Biochemist: The surface this minibinder covers is a patch of loops and neighboring strands on a DUF1735 domain-containing protein from Bacteroidota.

The target sequence is: MKNRFFILMLGTACACTLWSCTKNLENTGFAFGEVFELNFAAQKTSDDGALSVLFSKIDDSRCPLELDCFWEGQAEVTLKVAALGEESLDLKLILRAGYEALAIDTLGNYIYTLEEVLPYPVEPPTANDNDYVIKLKVVEL

The 68-residue starting binder is: GEIIYVDVVVEKKDRHRSYYFDARINGKEYRLKKEKNSGDSNQARVVEAELLDQDDDYYYFRLLVELP

This is the structural model for those sequences.
């Protein structure tokens, strides 16, 4: 048996195994300083494991595209955030046109920015919140 | 018509909270909305809206309203 053939067969098997394991690492993480997406009722943990963020509540009063409203409305997002080994805390961020400071807040060692709340309503929002996706950015202090 | 300021409290769970709500002004009930039907004496036009404050359950508005 040539040692060269045995080594090549083992190398191929290991590569396939590692490839399969890598493909099982998916959308559960985020990087600090980069915008990431988070679905309603979903949780992501920072890539280093230090912080988890759950999109727990949405109150969307933004003016639907098909209607005329007496005010612009807002999207109010509640996050449950937890640093490693700590209890979760609620954090509210508000996306409102012309009020950028309401979409940014500091809690613990992190600055949270709510960048976007999707979809923008075409019709009055229903009680079904499952379709919302937010775009967030988290920066370490 | 007459243009007045009206302070109103609106529940956040109200599904039409951005485009109409009903309010009593000087003893009469009106539907307040951005655009009203011409000649409808039960509707009043919201000319401007200022959000003064909010909490978990309510919006607190000051409206500039044109009565029919």
């Amino acid at each position: 048996m040539k040692n060269r053939f045995f080594i090549l067969m083992l190398g191929t098997a290991c590569a396939c195994t590692l490839w399969s394991c890598t493909k099982n690492l998916e959308n559960t993480g985020f990087a600090f300083g980069e915008v990431f997406e988070l679905n309603f009722a979903a949780q992501k943990t920072s890539d280093d494991g230090a912080l988890s963020v759950l999109f727990s509540k949405i109150d969307d009063s933004r003016c639907p595209l098909e209607l005329d409203c007496f005010w612009e409305g807002q999207a109010e997002v509640t996050l449950k955030v937890a640093a490693l080994g700590e209890e979760s805390l609620d954090l509210k961020l508000i996306l409102r046109a012309g009020y950028e400071a309401l979409a940014i807040d500091t809690l613990g060692n992190y600055i949270y920015t709510l960048e976007e709340v999707l979809p923008y309503p075409v019709e009055p929002p229903t009680a079904n919140d499952n379709d919302y996706v937010i775009k967030l950015k988290v920066v370490e202090l | 018509g007459e243009i007045i300021y009206v302070d109103v409290v609106v529940e956040k769970k109200d599904r039409h909270r951005s485009y109409y709500f009903d309010a009593r002004i000087n003893g009469k009930e009106y539907r307040l909305k951005k655009e009203k039907n011409s000649g409808d004496s039960n509707q009043a036009r919201v000319v401007e809206a200022e959000l003064l404050d909010q909490d978990d359950d309510y919006y607190y508005f000051r409206l500039l309203v044109e009565l029919p």

Structural biologist: Every structure and binding change here comes from a computational model, and none is measured. Each design is built on and compared with the best so far, the reference.

Biochemist: Take K12E/Y20L/E35N, in the binder's loops. K12 forms a salt bridge with target E76, while Y20 and E35 graze target F70 and D68, respectively. Does this variant still hold on as well as before?

Structural biologist: No, it is predicted to hold on far less well. Binder L20 meets target F70, but E12 has no steady partner and the pose shifts. Reversing a charge near an acid may contribute.

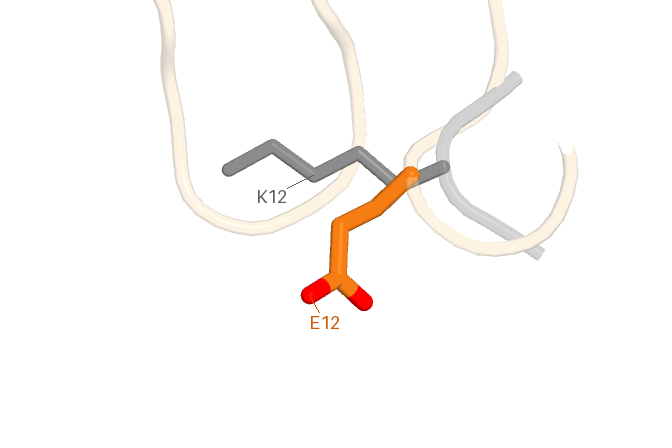
K12E, with the old binder laid onto the new pose, old side chain gray and new orange; target residues, blue in other close-ups, are too distant to draw. Each close-up shows one of several predicted models, with close polar atoms joined by dashes; a bond that most other predictions lack is treated as absent in the text.

Biochemist: On the binder's strands, Q54 hydrogen-bonds to target Q74, and Y59 hydrogen-bonds to target S61 and rests against W71. Does Q54D/Y59W show enhanced affinity over the reference?

Structural biologist: No, predicted affinity is diminished. Binder D54 pairs with target R96, and W59 lies against target W71 and Q74. Losing both hydrogen bonds and binder K12's salt bridge may outweigh those gains.

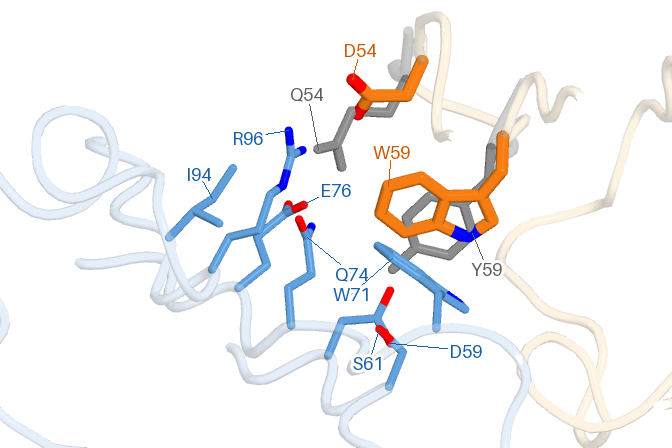
Q54D/Y59W with target S61, W71, Q74 and R96.

Biochemist: Binder strand residue A49 touches target F70, nearby L51 touches target W71 and R96, and loop residue D56 pairs with target K92. Could A49L/L51F/D56G give a tighter hold?

Structural biologist: No, the modelled hold is much looser. The larger side chains reach the target's rings, but binder F61 loses target F70, and glycine gives up the salt bridge. Crowding, the lost charge or both could be responsible.

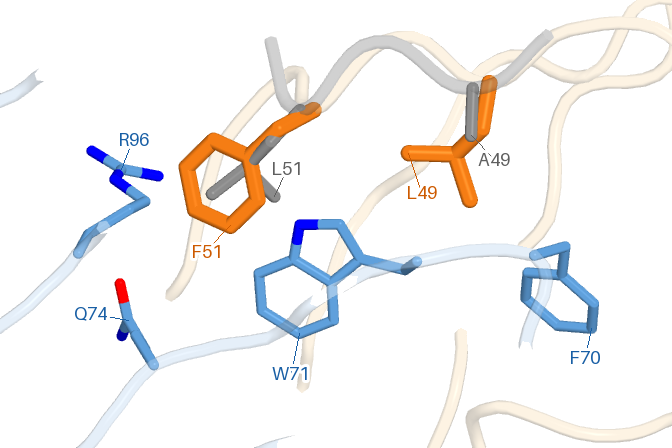
A49L/L51F with target F70, W71 and R96.

Biochemist: Consider S18A/Y19V, in a binder loop. S18 hydrogen-bonds to target S61, F70 and W71; Y19 lies against target L67, C69 and P124. Does this raise, lower or preserve binding?

Structural biologist: It preserves predicted binding, and the reference stays. Binder A18 keeps the backbone hydrogen bond to target F70, while V19 touches only target L67. Apparently neither the serine hydroxyl nor the tyrosine ring is essential.

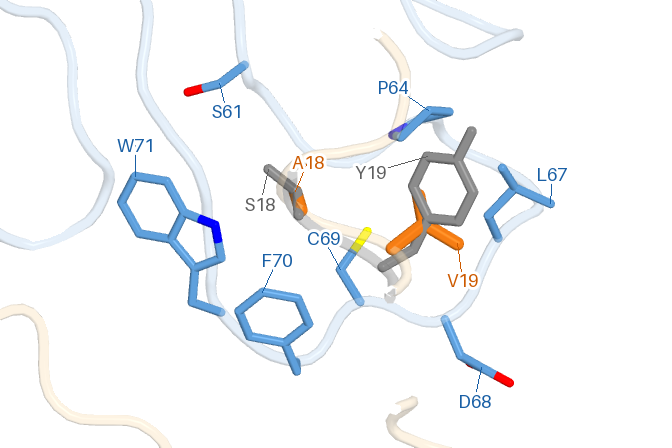
S18A/Y19V with target S61, L67, C69 and F70.

Biochemist: Binder loop residue R15 brushes target P124 and P125, and A49 sits against target F70. Should I prioritize R15M/A49D when choosing binders to make?

Structural biologist: No, predicted binding falls sharply. No reliable bound arrangement emerges, so contacts cannot explain it, though burying aspartate against a phenyl ring would probably be costly.

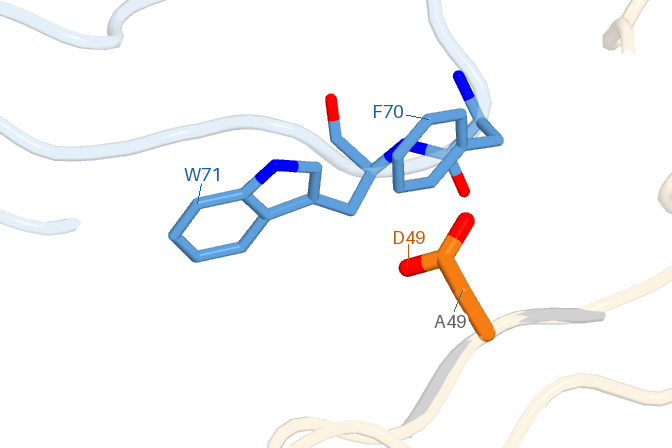
A49D, laid onto the earlier design's pose, with target F70 and W71.

Biochemist: Binder E35 hardly reaches target D68, while Y59 meets target S61 and W71. Does E35K/Y59F hold on as well as the reference?

Structural biologist: Yes, and even better in the prediction, so it becomes the reference. Binder K35 forms a salt bridge with target D68, and F59 keeps the ring contacts without the hydroxyl. Complementary charge plausibly helps, but neither replacement is tested alone.

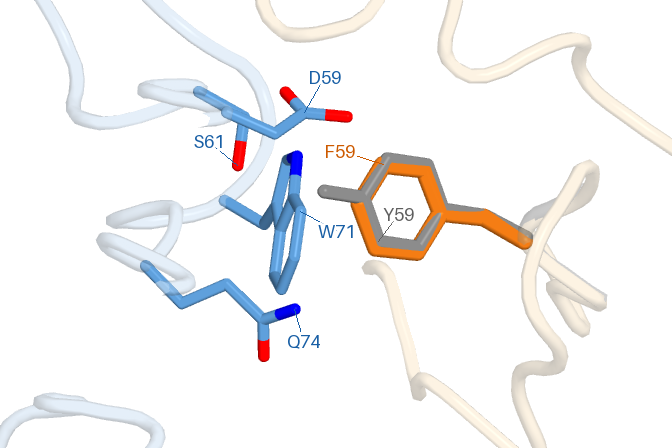
Y59F with target S61, W71 and Q74.

Biochemist: Binder loop residue R17 pairs with target D59 and contacts D60 and S61; binder Y19 covers target L67, C69 and P124. Does R17P/Y19S enhance affinity?

Structural biologist: No, computed affinity is diminished. Binder P17 only skims the surface, and S19 retains just target L67. Thinning the loop's contacts at two places together may cost too much.

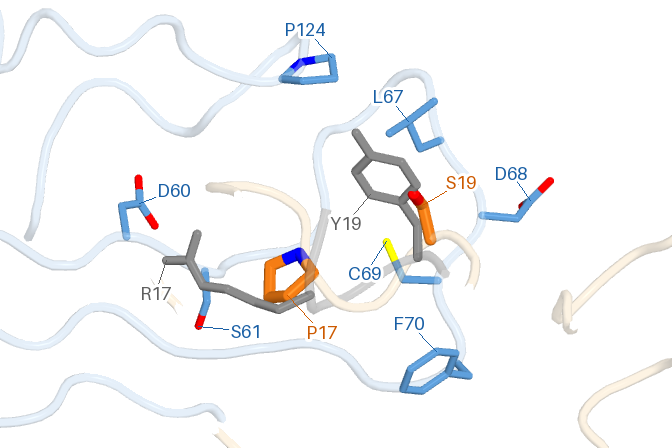
R17P/Y19S with target D60, S61, L67 and P124.

Biochemist: Binder K35 pairs with target D68, strand residue V46 touches target F70, and F59 touches target S61 and W71. Could K35N/V46M/F59H tighten the hold?

Structural biologist: No, a far looser hold is expected. Binder M46 still meets target F70, but N35 offers D68 only a hydrogen bond, and H59 loses target S61. The missing charge and more polar ring are both suspects.

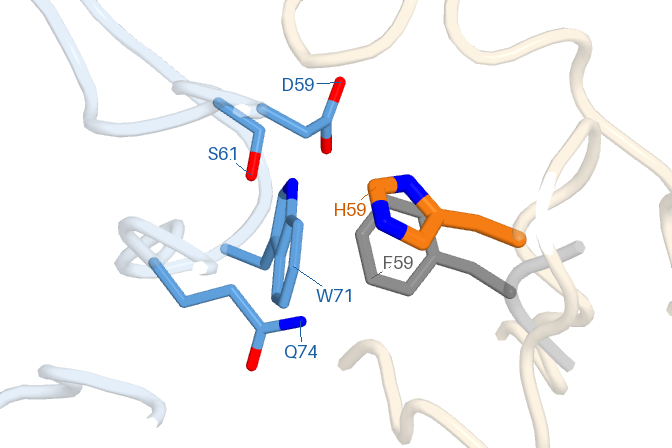
F59H with target S61, W71 and Q74.

Biochemist: Consider K34R/Q54L. Binder loop residue K34 lies along target D68, C69 and F70, and Q54 hydrogen-bonds to target Q74. Does binding rise, fall or stay level?

Structural biologist: It falls steeply in the model. Binder R34 gains a hydrogen bond to target F70's backbone but leaves D68, while L54 scarcely reaches the target. These modest changes do not readily explain so large a drop.

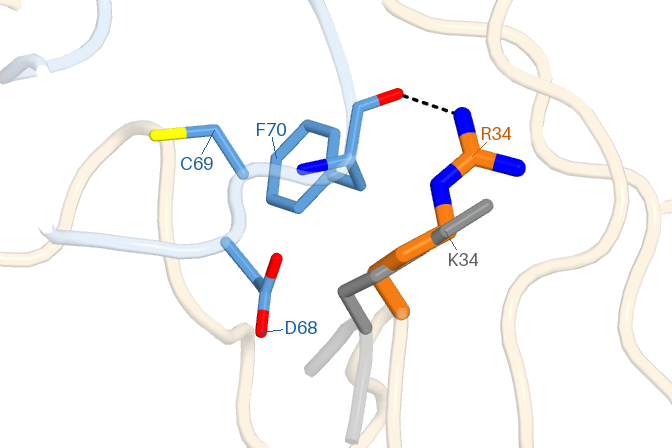
K34R with target D68, C69 and F70.

Biochemist: Binder S18 hydrogen-bonds to target S61, F70 and W71, and L51 leans on target W71 and R96. Should I prioritize S18T/L51Q?

Structural biologist: No, expected binding falls. Of those hydrogen bonds, binder T18 keeps only the one to F70, while Q51 bonds to target R96 but leaves W71. Threonine's branch may fit poorly, or the tryptophan may miss its nonpolar neighbor.

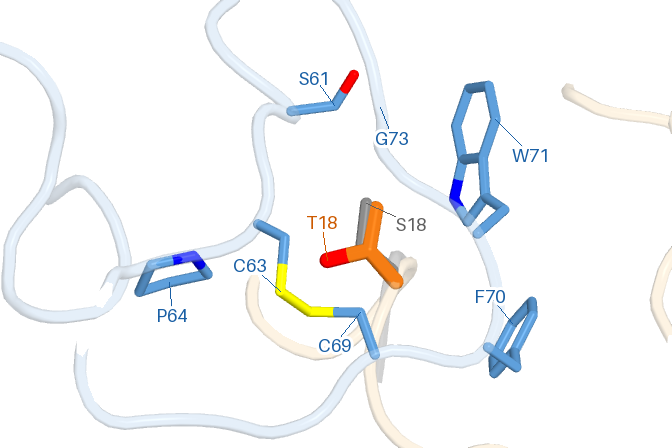
S18T with target S61, C69, F70 and W71.

Biochemist: Binder R17 pairs with target D59, S18 makes those three hydrogen bonds, and strand residue F21 touches target F70. Does R17P/S18G/F21A still hold on as well?

Structural biologist: Yes, it is predicted to hold on better, and becomes the reference. Binder P17 rests on target S61, G18 keeps the backbone bond to target F70, and A21 still touches that ring. Contacts alone don't explain the gain; perhaps the loop settles more easily. Proline also appears in a losing design, so context seems to matter.

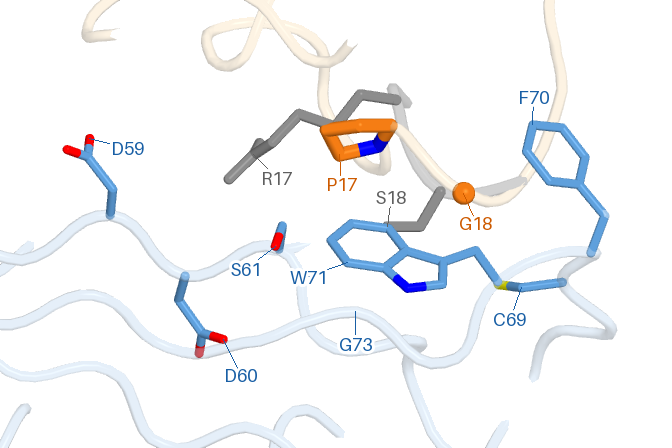
R17P/S18G with target D59, S61, F70 and W71.

Biochemist: Binder G18 bonds to target F70 through its backbone, and L51 touches target W71. Could G18L/L51E give a tighter hold?

Structural biologist: No, the computed hold is far looser. Binder L18 adds contacts with target S61, F70 and W71, and E51 pairs with target R96, but binder P17 loses S61. Leucine may crowd the loop, and a charge beside the tryptophan may be unfavorable.

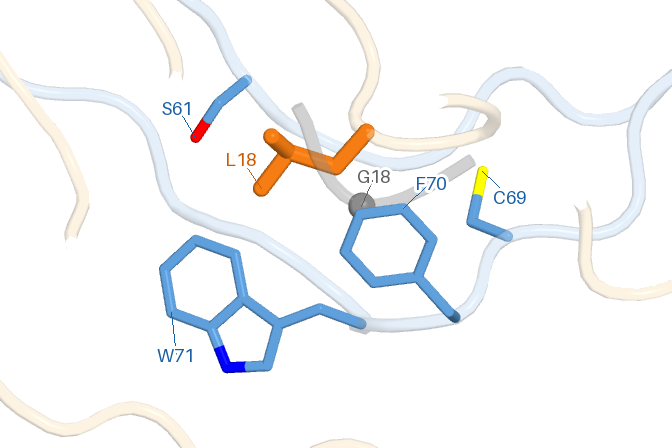
G18L with target S61, C69, F70 and W71.

Biochemist: Binder K35 pairs with target D68, Q54 bonds to target Q74, and strand residue L63 touches target F70. Does K35E/Q54E/L63F show enhanced affinity?

Structural biologist: No, modelled affinity is diminished. Binder F63 keeps the ring contact, E35 loses the salt bridge, and E54 pairs with target R96 but sits near target E76. Adding acids beside acids probably hurts.

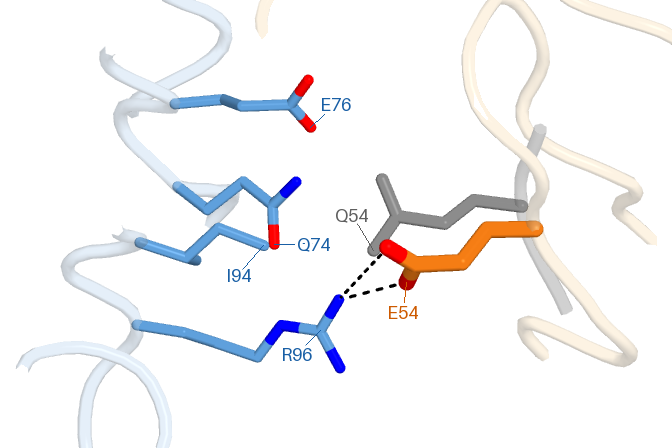
Q54E with target Q74, E76 and R96.

Biochemist: Consider Y19M/A21G. Binder Y19 now touches target L67, and A21 target F70. Does this raise, lower or preserve binding?

Structural biologist: It lowers predicted binding greatly. Binder M19 keeps its contact, but G21 hardly reaches target F70, binder A49 loses that ring, and K35 loses its salt bridge. Glycine may loosen the strand, though methionine could share the blame.

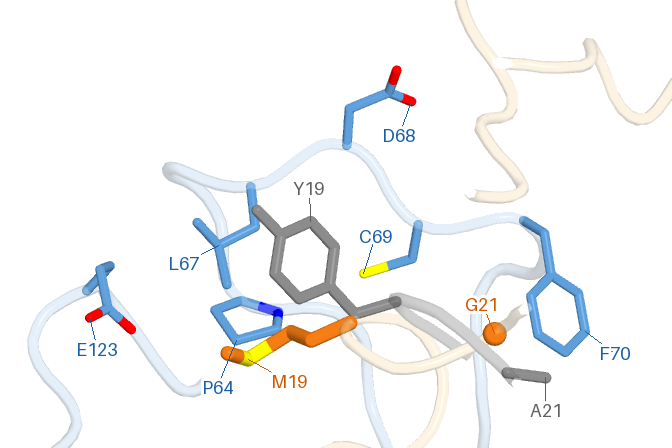
Y19M/A21G with target L67, D68 and F70.

Biochemist: Binder loop residues H16 and Y19 touch target L67, with H16 also reaching target P124; binder F59 meets target S61, W71 and Q74. Should I prioritize H16Y/Y19F/F59I?

Structural biologist: No, computed binding falls. Binder Y16 and F19 broaden their contacts, but I59 keeps only target W71, and binder L51 and Q54 lose their partners. Removing the flat ring may unsettle that side of the interface.

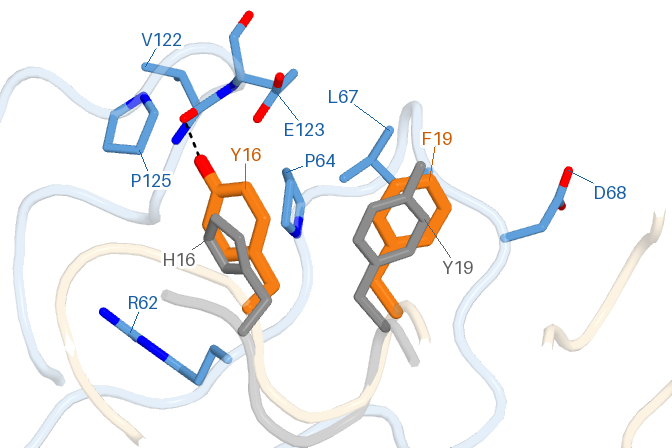
H16Y/Y19F with target P64, L67, V122 and E123.

Biochemist: Binder R15, P17 and L63 rest against target P124, S61 and F70, respectively. Does R15Y/P17T/L63R hold on as well as before?

Structural biologist: No, it is expected to hold on far less well, and the model finds no convincing placement. Arginine beside target F70's nonpolar ring is a plausible cause, but there are no contacts to confirm it.

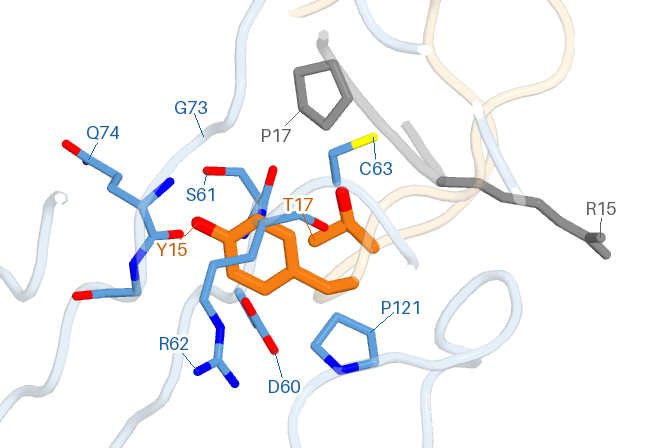
R15Y/P17T, laid onto the earlier design's pose, with target D60, S61 and R62.

Biochemist: Binder Y20 grazes target F70, and Q54 hydrogen-bonds to target Q74. Does Y20S/Q54S enhance affinity over the reference?

Structural biologist: No, predicted affinity is comparable, so the reference stays. Binder S20 remains peripheral and S54 has no steady partner. The lost bond may be dispensable, or offset by new ones from binder H16 and G18 to target E123 and W71.

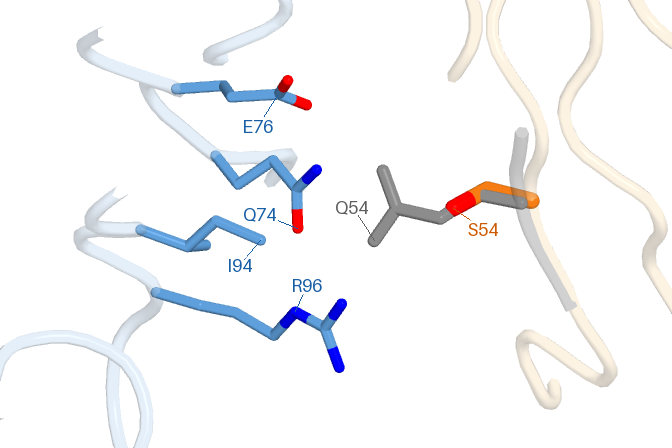
Q54S with target Q74, E76 and R96.

Biochemist: Binder H16 touches target L67 and P124, and G18 bonds to target F70's backbone. Could H16Y/G18S give a tighter hold?

Structural biologist: Yes, a tighter hold is predicted, making this the reference. Binder Y16 lies against target L67 and hydrogen-bonds to E123. Binder S18 keeps the backbone bond, adds one to target S61, and touches target C69 and W71. Together they may anchor the loop more firmly.

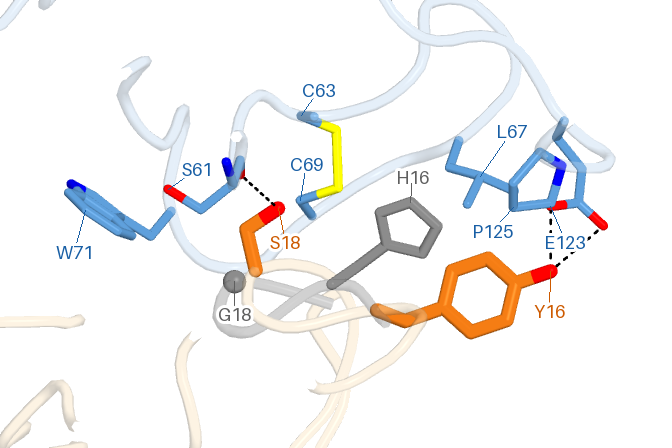
H16Y/G18S with target S61, L67, W71 and E123.

Biochemist: Which design is best overall?

Structural biologist: That one, with a confidently modelled interface and far better predicted binding than the start. It carries H16Y/R17P/F21A/E35K/Y59F, with serine restored at position 18.

Its sequence is: GEIIYVDVVVEKKDRYPSYYADARINGKEYRLKKKKNSGDSNQARVVEAELLDQDDDYFYFRLLVELP

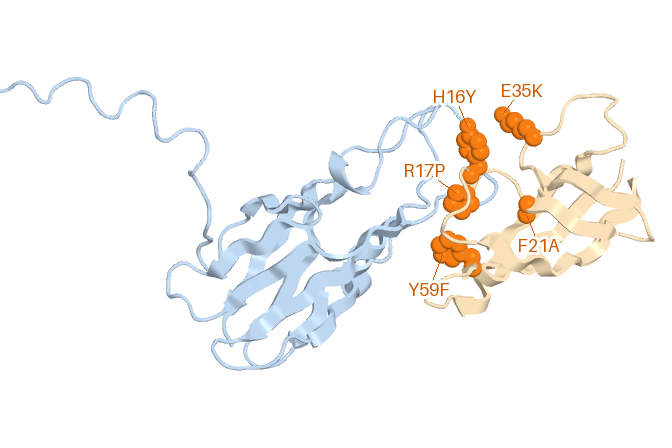
The final complex, target pale blue and binder pale orange, with side chains that differ from the start as orange spheres.

Biochemist: What does this target want from a binder?

Structural biologist: The predictions favor a nonpolar cradle for target F70 and W71: small alanines at binder positions 21 and 49, aliphatic V46, L51 and L63, and phenylalanines at 59 and 61. They also favor a small residue at binder position 18, bonding backbone to backbone with target F70, in a loop carrying Y16 and P17. Around the rim, binder K34 and K35 meet target D68, binder K12 pairs with target E76, and binder D56 with target K92.

Designs fare worse in the model when they put charge or extra bulk into the cradle, enlarge position 18 beyond serine, or bring acids toward target D68 and E76. Because the replacements come in groups, these preferences are inferences, but they point to a snug fit around the target's two rings, edged with complementary charges.